# Nanobody replacements against a SiaC family domain

The target was a SiaC family regulatory phosphoprotein domain-containing protein from Bacteroidota.

Target sequence: MENLYIAPTIRTPEIIFDYAKGELELIGRSIPEHAMQYYTPLFNWIDEYLTKPKANTTLNVKMEYFNTSSSKCVLEIIKKLKKLTENNHQLIVNWYYEEDDIDIKRTGEDFQVLTDFSFQFHGIDDLF

Starting nanobody (both chains numbered sequentially): EVQLVESGGGLVQAGGSLRLSCVASGIKIRRARMAWYRQPPGNERDWVATISNDTTHYADSVKGRFTVSRDNAKNTLYLQMNSLEPEDTATYYCWDISRDIWGQGTLVTVSS

Folding the sequences together gives this model.
Amino acid sequence: MENLYIAPTIRTPEIIFDYAKGELELIGRSIPEHAMQYYTPLFNWIDEYLTKPKANTTLNVKMEYFNTSSSKCVLEIIKKLKKLTENNHQLIVNWYYEEDDIDIKRTGEDFQVLTDFSFQFHGIDDLF
Amino acid sequence: EVQLVESGGGLVQAGGSLRLSCVASGIKIRRARMAWYRQPPGNERDWVATISNDTTHYADSVKGRFTVSRDNAKNTLYLQMNSLEPEDTATYYCWDISRDIWGQGTLVTVSS
């Protein structure tokens, strides 16, 4: 299975999905005009990943900012990956936020409730 | 307050090499998320390479020919360009991704 790399732009995050390591990262800003279109390749990659997942999967969410449509797409990514836990595979969701960014931290707390899955939260002084 | 200044561009024959520099001031680039973009004449900016915490990624068109590195002591990002082709002709920009700060660019012209 091939890795997925998408370079960052002013409006879209850096995407680093590594199959061999079972490590998936989203980094930066997400304000695409058409979020579903931007995120569809990520959804497709994850759907394929779920057919032959690694025993341990880590999702690292390092978002500086995302709009409402992007946040729904990120939530969908987490919901898809949660299926790993139904098939005897491990998932860790690491939610990173800058210590003074209440909005990003709160979004992670809300997503934890919406997905009924415990995240690991990492407050960083100088994340970006 | 933050400034990025590119240099090292010029005219080179196909097959040649150039090393571009991007000197940062107002910030330390250690572990910063940085990228090189290029703008061919009459076209939009294209991604070339990204470096984040010593991990690098390259566009397919330059992979194996270009190398990004940084010198923390000089607060400078480098782009080593080898085996240059006429299609590499562009203005090259460095970008501080998180701060959304671009340099002024340095022109590279590759003649056949």
């Amino acid at each position: 299975m091939e890795n997925l790399y998408i370079a960052p732009t002013i409006r879209t995050p850096e995407i680093i999905f590594d199959y061999a390591k079972g490590e998936l990262e989203l980094i930066g800003r997400s304000i695409p005009e058409h979020a579903m279109q931007y995120y569809t390749p990520l959804f497709n990659w994850i759907d394929e990943y779920l057919t032959k997942p690694k025993a341990n999967t880590t999702l690292n969410v390092k978002m500086e900012y995302f709009n409402t449509s992007s946040s729904k797409c990120v939530l969908e990514i987490i919901k898809k990956l949660k299926k790993l836990t139904e098939n005897n595979h491990q998932l860790i969701v690491n939610w990173y936020y800058e210590e003074d960014d209440i909005d990003i931290k709160r979004t992670g707390e809300d997503f934890q409730v919406l997905t009924d899955f415990s995240f690991q939260f990492h407050g960083i002084d100088d994340l970006f | 307050e933050v400034q990025l200044v590119e240099s090292g561009g010029g005219l080179v024959q196909a097959g040649g090499s150039l090393r571009l520099s991007c000197v940062a001031s107002g910030i330390k680039i250690r572990r910063a998320r940085m990228a090189w973009y290029r703008q061919p004449p009459g076209n939009e900016r294209d991604w070339v390479a990204t470096i984040s915490n010593d991990t690098t990624h390259y566009a397919d068109s330059v992979k194996g020919r270009f190398t990004v590195s940084r010198d923390n002591a000089k607060n400078t990002l480098y782009l080593q360009m080898n085996s240059l082709e006429p299609e590499d002709t562009a203005t090259y920009y460095c970008w501080d991704i998180s701060r959304d700060i671009w340099g002024q660019g340095t022109l590279v012209t590759v003649s056949s």

All structures and binding effects here are computed predictions, not experimental measurements.

## Candidate 1: T50L

The binder's Thr50, in CDR2, hydrogen-bonded to target Tyr5. With T50L, the modelled complex seemed far more loosely bound than the start. No reliable binding arrangement emerged, perhaps because leucine was too long for the space. The starting design remained the current lead.

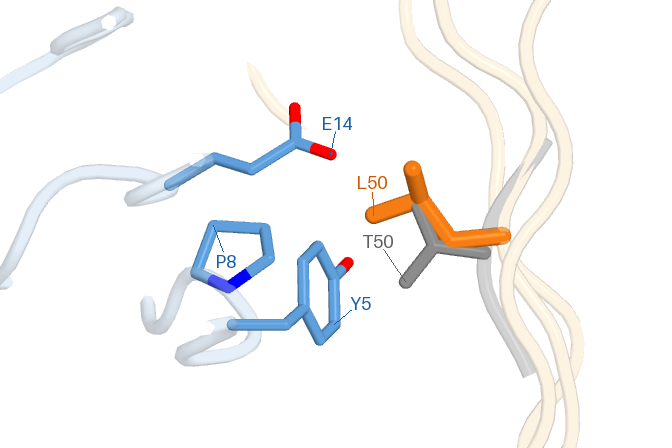
T50L near target Tyr5, Pro8 and Glu14, with the old side chain gray, the new one orange and target residues blue. These views use one predicted model apiece and draw its polar contacts as dashes; the text follows the consensus of the predictions, so the two can differ.

## Candidate 2: R33K, D100T

Arg33 in CDR1 formed a salt bridge with target Glu14 and lay against Ile27, while Asp100 in CDR3 grazed target Ile10 and Arg29. After R33K and D100T, predicted binding deteriorated sharply, and the binder's placement became uncertain. Lysine keeps the charge but lacks arginine's flat, hydrogen-bonding tip, which may have mattered, although D100T could also have contributed.

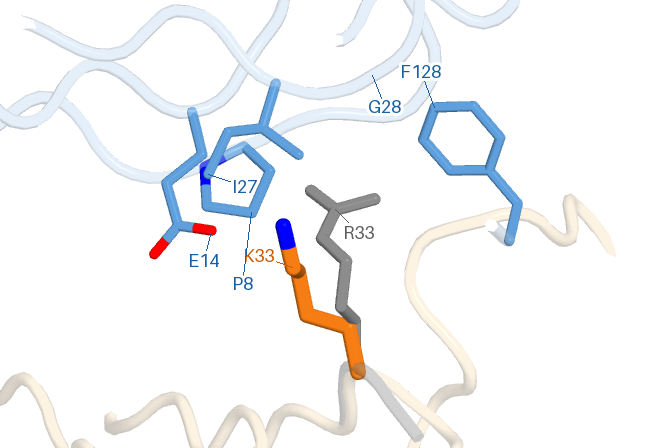
R33K laid onto the earlier design's pose, near target Glu14 and Ile27.

## Candidate 3: K28S, T55R

Neither Lys28 in CDR1 nor Thr55 in CDR2 touched the target consistently. Together, K28S and T55R appeared beneficial to predicted binding, and this became the current lead. Ser28 made no lasting contact, but Arg55 reached target Glu25. That salt bridge plausibly outweighed the like charge of nearby target Lys62, though the replacements were not separated.

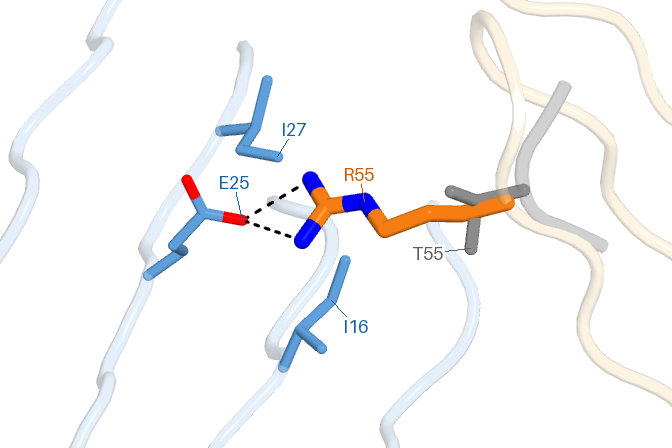
T55R with target Ile16, Glu25 and Ile27.

## Candidate 4: R33N, S98Y

Arg33 engaged target Glu14 and Ile27. In CDR3, Ser98 rested on target Phe128 and hydrogen-bonded through its backbone to Arg29. Grafting R33N and S98Y onto the current lead loosened its predicted grip. Tyr98 lay against target Gly28 and Phe128, but Asn33 lost touch with the target, and the backbone bonds from binder positions 97 and 98 to Arg29 disappeared. The aromatic packing apparently could not repay those losses.

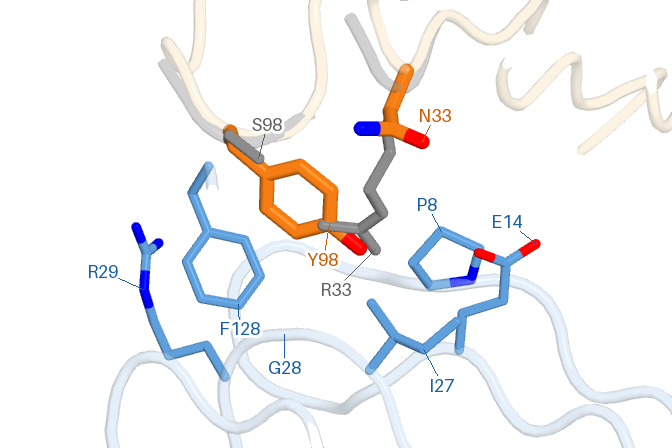
S98Y and R33N with target Glu14, Ile27, Gly28, Arg29 and Phe128.

## Candidate 5: R33N, R55N, W95F

Arg33 and Arg55 paired with target Glu14 and Glu25, and Trp95 in CDR3 covered the target loop at Pro8, Thr9 and Ile10. The predicted effect of R33N, R55N and W95F was strongly unfavorable. The model could not place the binder with confidence. Removing two charges while shrinking a large ring probably stripped away too much at once.

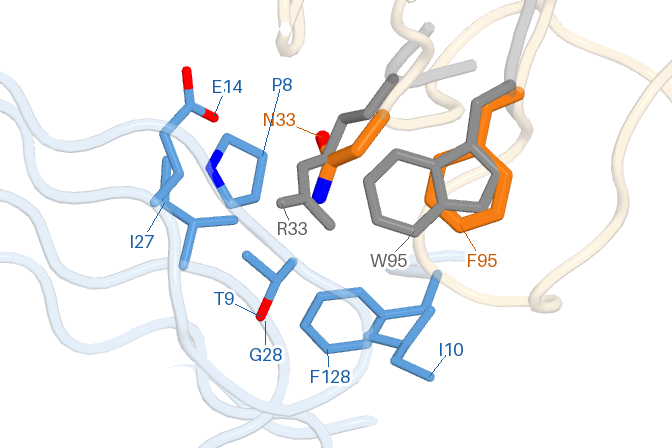
R33N and W95F near target Pro8, Thr9, Ile10, Glu14 and Ile27.

## Candidate 6: R33Q, D100E

Arg33 held target Glu14 and Ile27, and Asp100 leaned on target Ile10. Introducing R33Q and D100E gave a steep decline in computed binding, with no dependable docking position. Neutral glutamine cannot form a salt bridge, a likely cause, though the longer acid at position 100 may have shared responsibility.

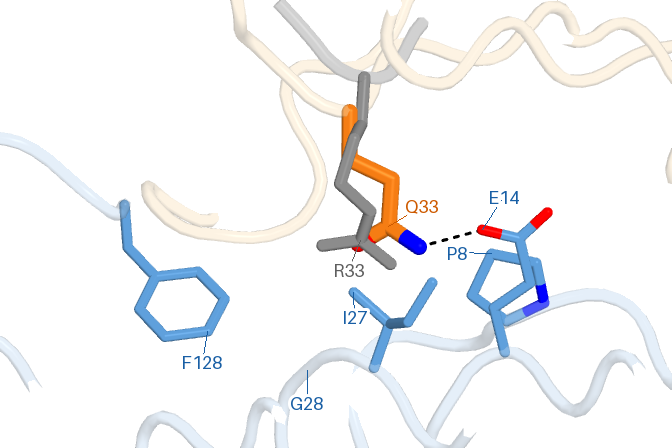
R33Q near target Glu14 and Ile27.

## Candidate 7: W95H

Trp95 spread across target Pro8, Thr9 and Ile10. With W95H alone, the predicted complex seemed much more loosely bound, and its geometry was unresolved. Histidine's smaller, more polar ring presumably could not replace the broad surface that tryptophan offered to proline and isoleucine.

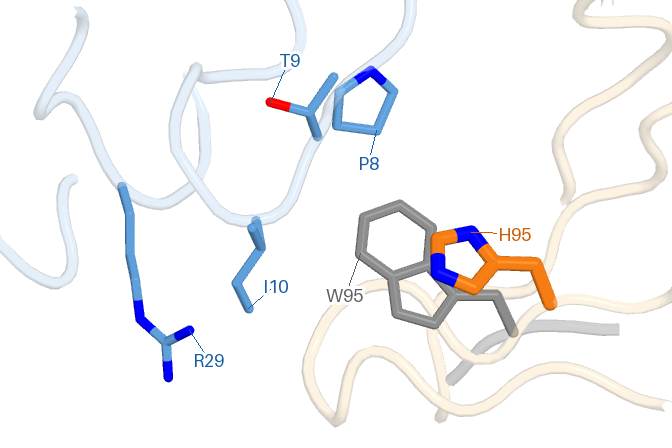
W95H beside target Pro8, Thr9, Ile10 and Arg29.

## Candidate 8: S98Y, D100I

Ser98 contacted target Arg29 and Phe128, and Asp100 touched target Ile10. Modelled binding after S98Y and D100I deteriorated greatly. Tyr98 kept the backbone bond to Arg29 and met target Glu64 and Phe128, while Ile100 lay against Ile10 and Arg29. The binder's Ile97 lost its backbone bond to Arg29, hinting that the added bulk shifted CDR3, but the contacts did not explain so large a drop.

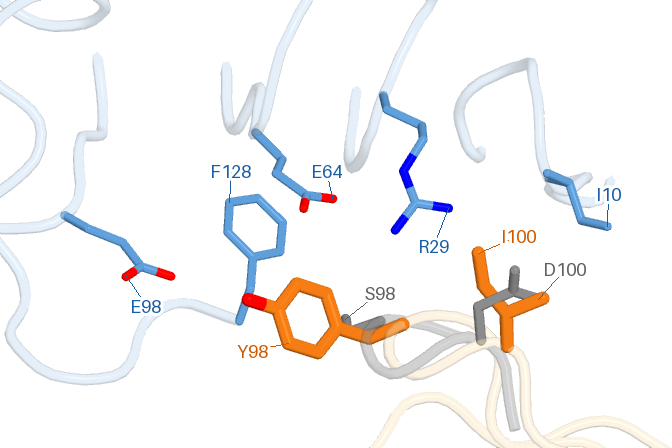
S98Y and D100I with target Ile10, Arg29, Glu64, Glu98 and Phe128.

## Candidate 9: T50V

Thr50 still hydrogen-bonded to target Tyr5. T50V appeared beneficial to binding in the model and was carried into the current lead. Val50 gave up that bond and nestled against target Pro8, and the binder's Ser98 lost its backbone bond to Arg29. Valine swaps threonine's hydroxyl for a methyl, so it probably added nonpolar contact without the extra room leucine needed.

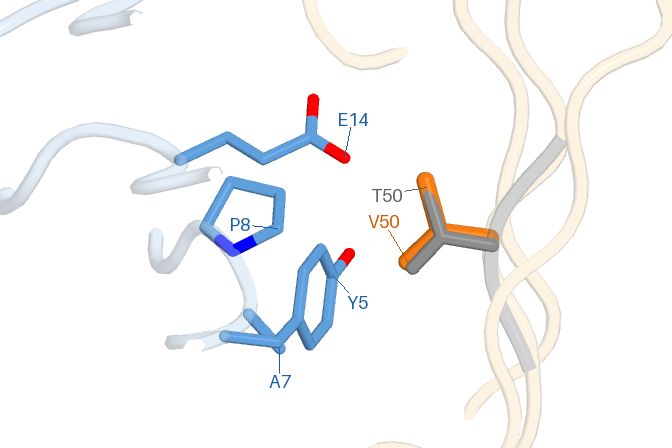
T50V with target Tyr5, Ala7, Pro8 and Glu14.

## Candidate 10: R33G, H57L, S98E

Arg33 engaged target Glu14 and Ile27, His57 in CDR2 rested on target Tyr5, and Ser98 on target Phe128. Adding R33G, H57L and S98E to the current lead severely loosened its predicted grip, leaving no trustworthy arrangement. Losing both the arginine and the ring against Tyr5 was a plausible cause, though no replacement was isolated.

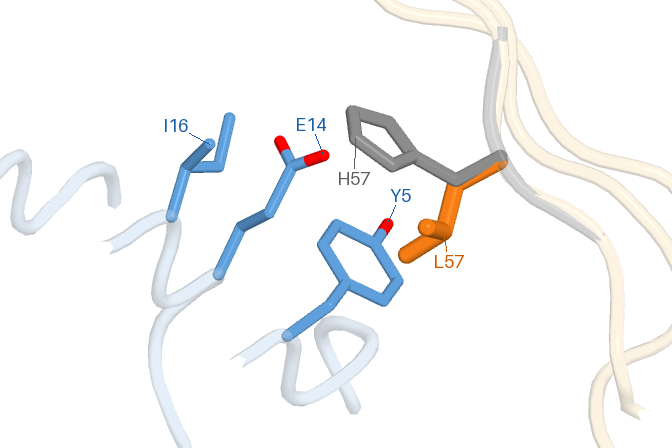
H57L laid onto the earlier design's pose, near target Tyr5, Glu14 and Ile16.

## Candidate 11: A32D, S52A, S98E

Ala32 in CDR1 and Ser52 in CDR2 had no persistent target partner, while Ser98 touched target Phe128. The computed effect of A32D, S52A and S98E was favorable, and all three joined the current lead.

Asp32 and Ala52 made no lasting contact, and Glu98 only brushed target Arg29 and Phe128. The notable change was at binder Arg55, which left target Glu25 to pair with Glu14 and lie against Ile16. The gain may therefore have been indirect, and no single replacement could be credited.

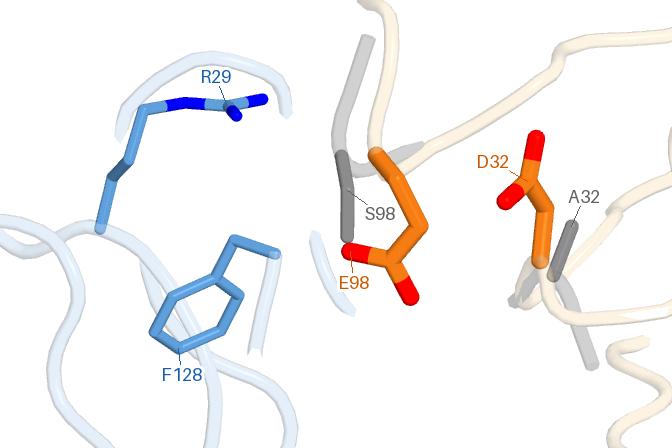
S98E and A32D, with target Arg29 and Phe128.

## Candidate 12: V50T, R55S, I97V

Val50 and the CDR3 residue Ile97 both touched target Pro8, and Arg55 engaged target Glu14 and Ile16. Introducing V50T, R55S and I97V brought a large decline in predicted binding. Thr50 regained the bond to Tyr5 and Val97 still reached Pro8, but Ser55 had no stable partner. Binder Asp100 took over from Trp102 against target Ile10. Undoing the valine at position 50 while losing a salt bridge probably compounded the cost.

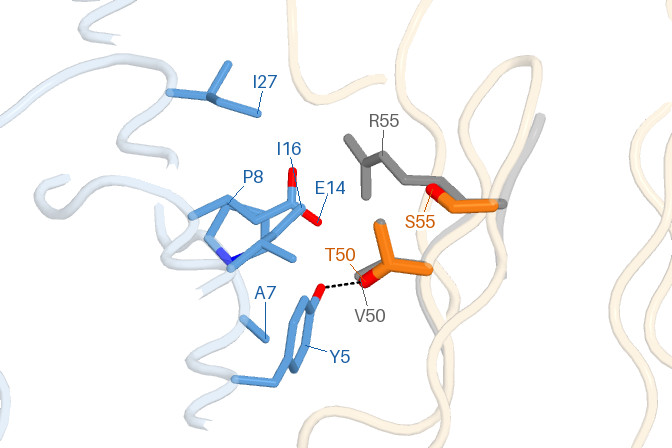
V50T and R55S with target Tyr5, Pro8, Glu14 and Ile16.

## Candidate 13: V50D

Val50 sat against target Pro8. With V50D, the modelled complex seemed far more loosely bound, and the binder found no convincing position. A carboxylate would probably be costly to bury beside proline and might also repel target Glu14.

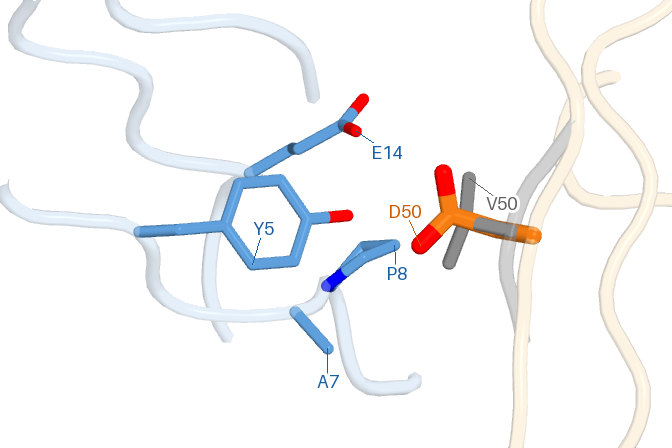
V50D laid onto the earlier design's pose, near target Tyr5, Pro8 and Glu14.

## Candidate 14: R55S

Arg55 paired with target Glu14 and lay along Ile16. Predicted binding after R55S deteriorated. Ser55 made no lasting contact, and binder Trp102 slipped off target Ile10. This single replacement suggested that arginine's reach and charge were useful here. The milder loss than in candidate 12 implied that V50T, I97V or both had added to that decline.

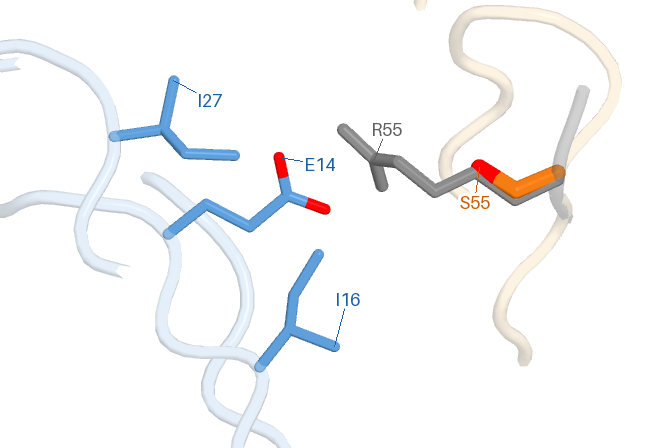
R55S with target Glu14, Ile16 and Ile27.

## Candidate 15: H57L, W95Y, I97T

His57 rested on target Tyr5, Trp95 on target Pro8 through Ile10, and Ile97 on Pro8. In combination, H57L, W95Y and I97T appeared highly detrimental to predicted binding, and no credible complex formed. Smaller, more polar side chains probably covered the proline loop poorly, although losing the histidine ring could also have counted.

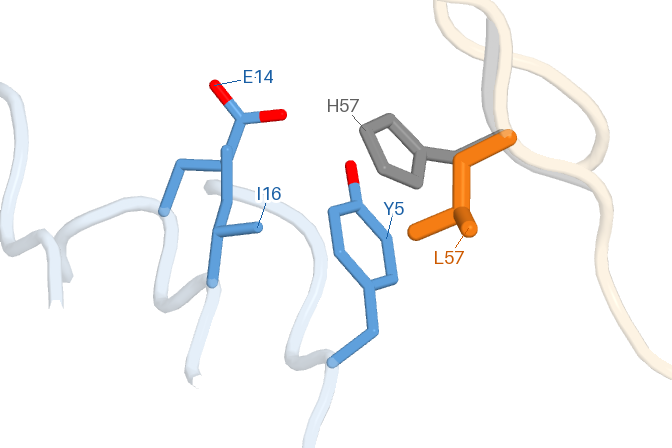
H57L laid onto the earlier design's pose, beside target Tyr5, Glu14 and Ile16.

## Candidate 16: V50R, H57I, W95L

Val50 touched target Pro8, His57 met target Tyr5, and Trp95 spanned target Pro8 through Ile10. Grafting V50R, H57I and W95L onto the current lead greatly weakened its computed grip and left its orientation in doubt. Arginine may have crowded position 50 just as two rings were removed, but the effects could not be separated.

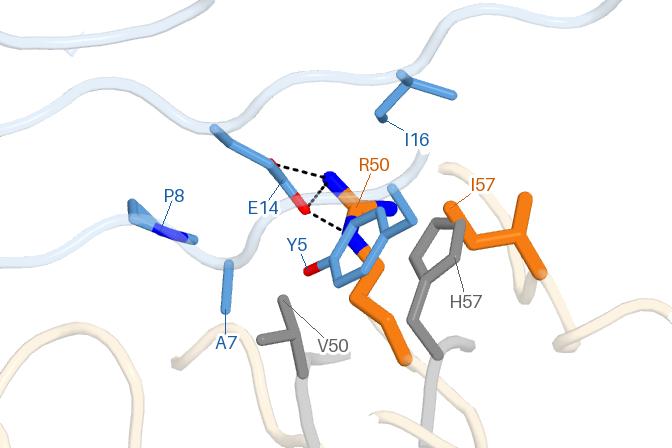
V50R and H57I near target Tyr5, Ala7, Pro8, Glu14 and Ile16.

## Candidate 17: R33L, E98D

Arg33 engaged target Glu14 and Ile27, while binder Glu98 skimmed target Arg29 and Phe128. The predicted effect of R33L and E98D was strongly unfavorable, with no well-defined placement. Leucine could offer nonpolar surface but no charge for Glu14, making it a likelier cause than shortening a lightly engaged acid.

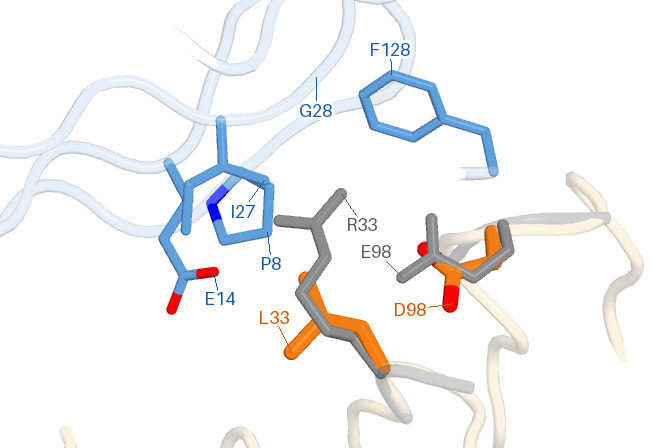
R33L and E98D laid onto the earlier design's pose, with target Glu14, Ile27 and Phe128.

## The final design and what the target favored

Candidate 11 was the best overall, carrying K28S, A32D, T50V, S52A, T55R and S98E. Its interface was modelled with confidence, and its predicted binding was far better than the start's.

Final sequence: EVQLVESGGGLVQAGGSLRLSCVASGISIRRDRMAWYRQPPGNERDWVAVIANDRTHYADSVKGRFTVSRDNAKNTLYLQMNSLEPEDTATYYCWDIERDIWGQGTLVTVSS

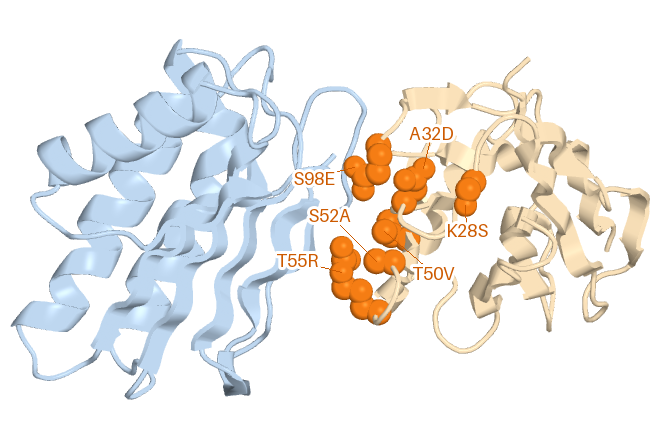
The whole final complex, with the target pale blue, the binder pale orange and side chains that differ from the start as orange spheres.

The predictions favored broad nonpolar cover over the target loop from Ala7 to Ile10. Binder Trp95 spanned Pro8 through Ile10, Val50 and Ile97 flanked Pro8, and framework Trp102 met Ile10. Two other framework residues, never replaced, also took part: Tyr37 hydrogen-bonded to the Pro8 backbone, and Trp47 lay against Tyr5 and Ala7. His57 also rested on Tyr5, though its value was never isolated.

On the neighboring target strands, the predictions favored arginines at binder positions 33 and 55, both pairing with Glu14 while lying against Ile27 and Ile16, respectively. Every candidate lacking Arg33 fared worse, although each carried other replacements too. Binder Arg31 added a salt bridge to target Asp126.

The predictions argued against removing the arginine at 33 or 55, shrinking Trp95, or adding bulk at 98 and 100 together. At position 50 they favored compact, nonpolar valine over threonine, and strongly disfavored the longer leucine and the charged aspartate.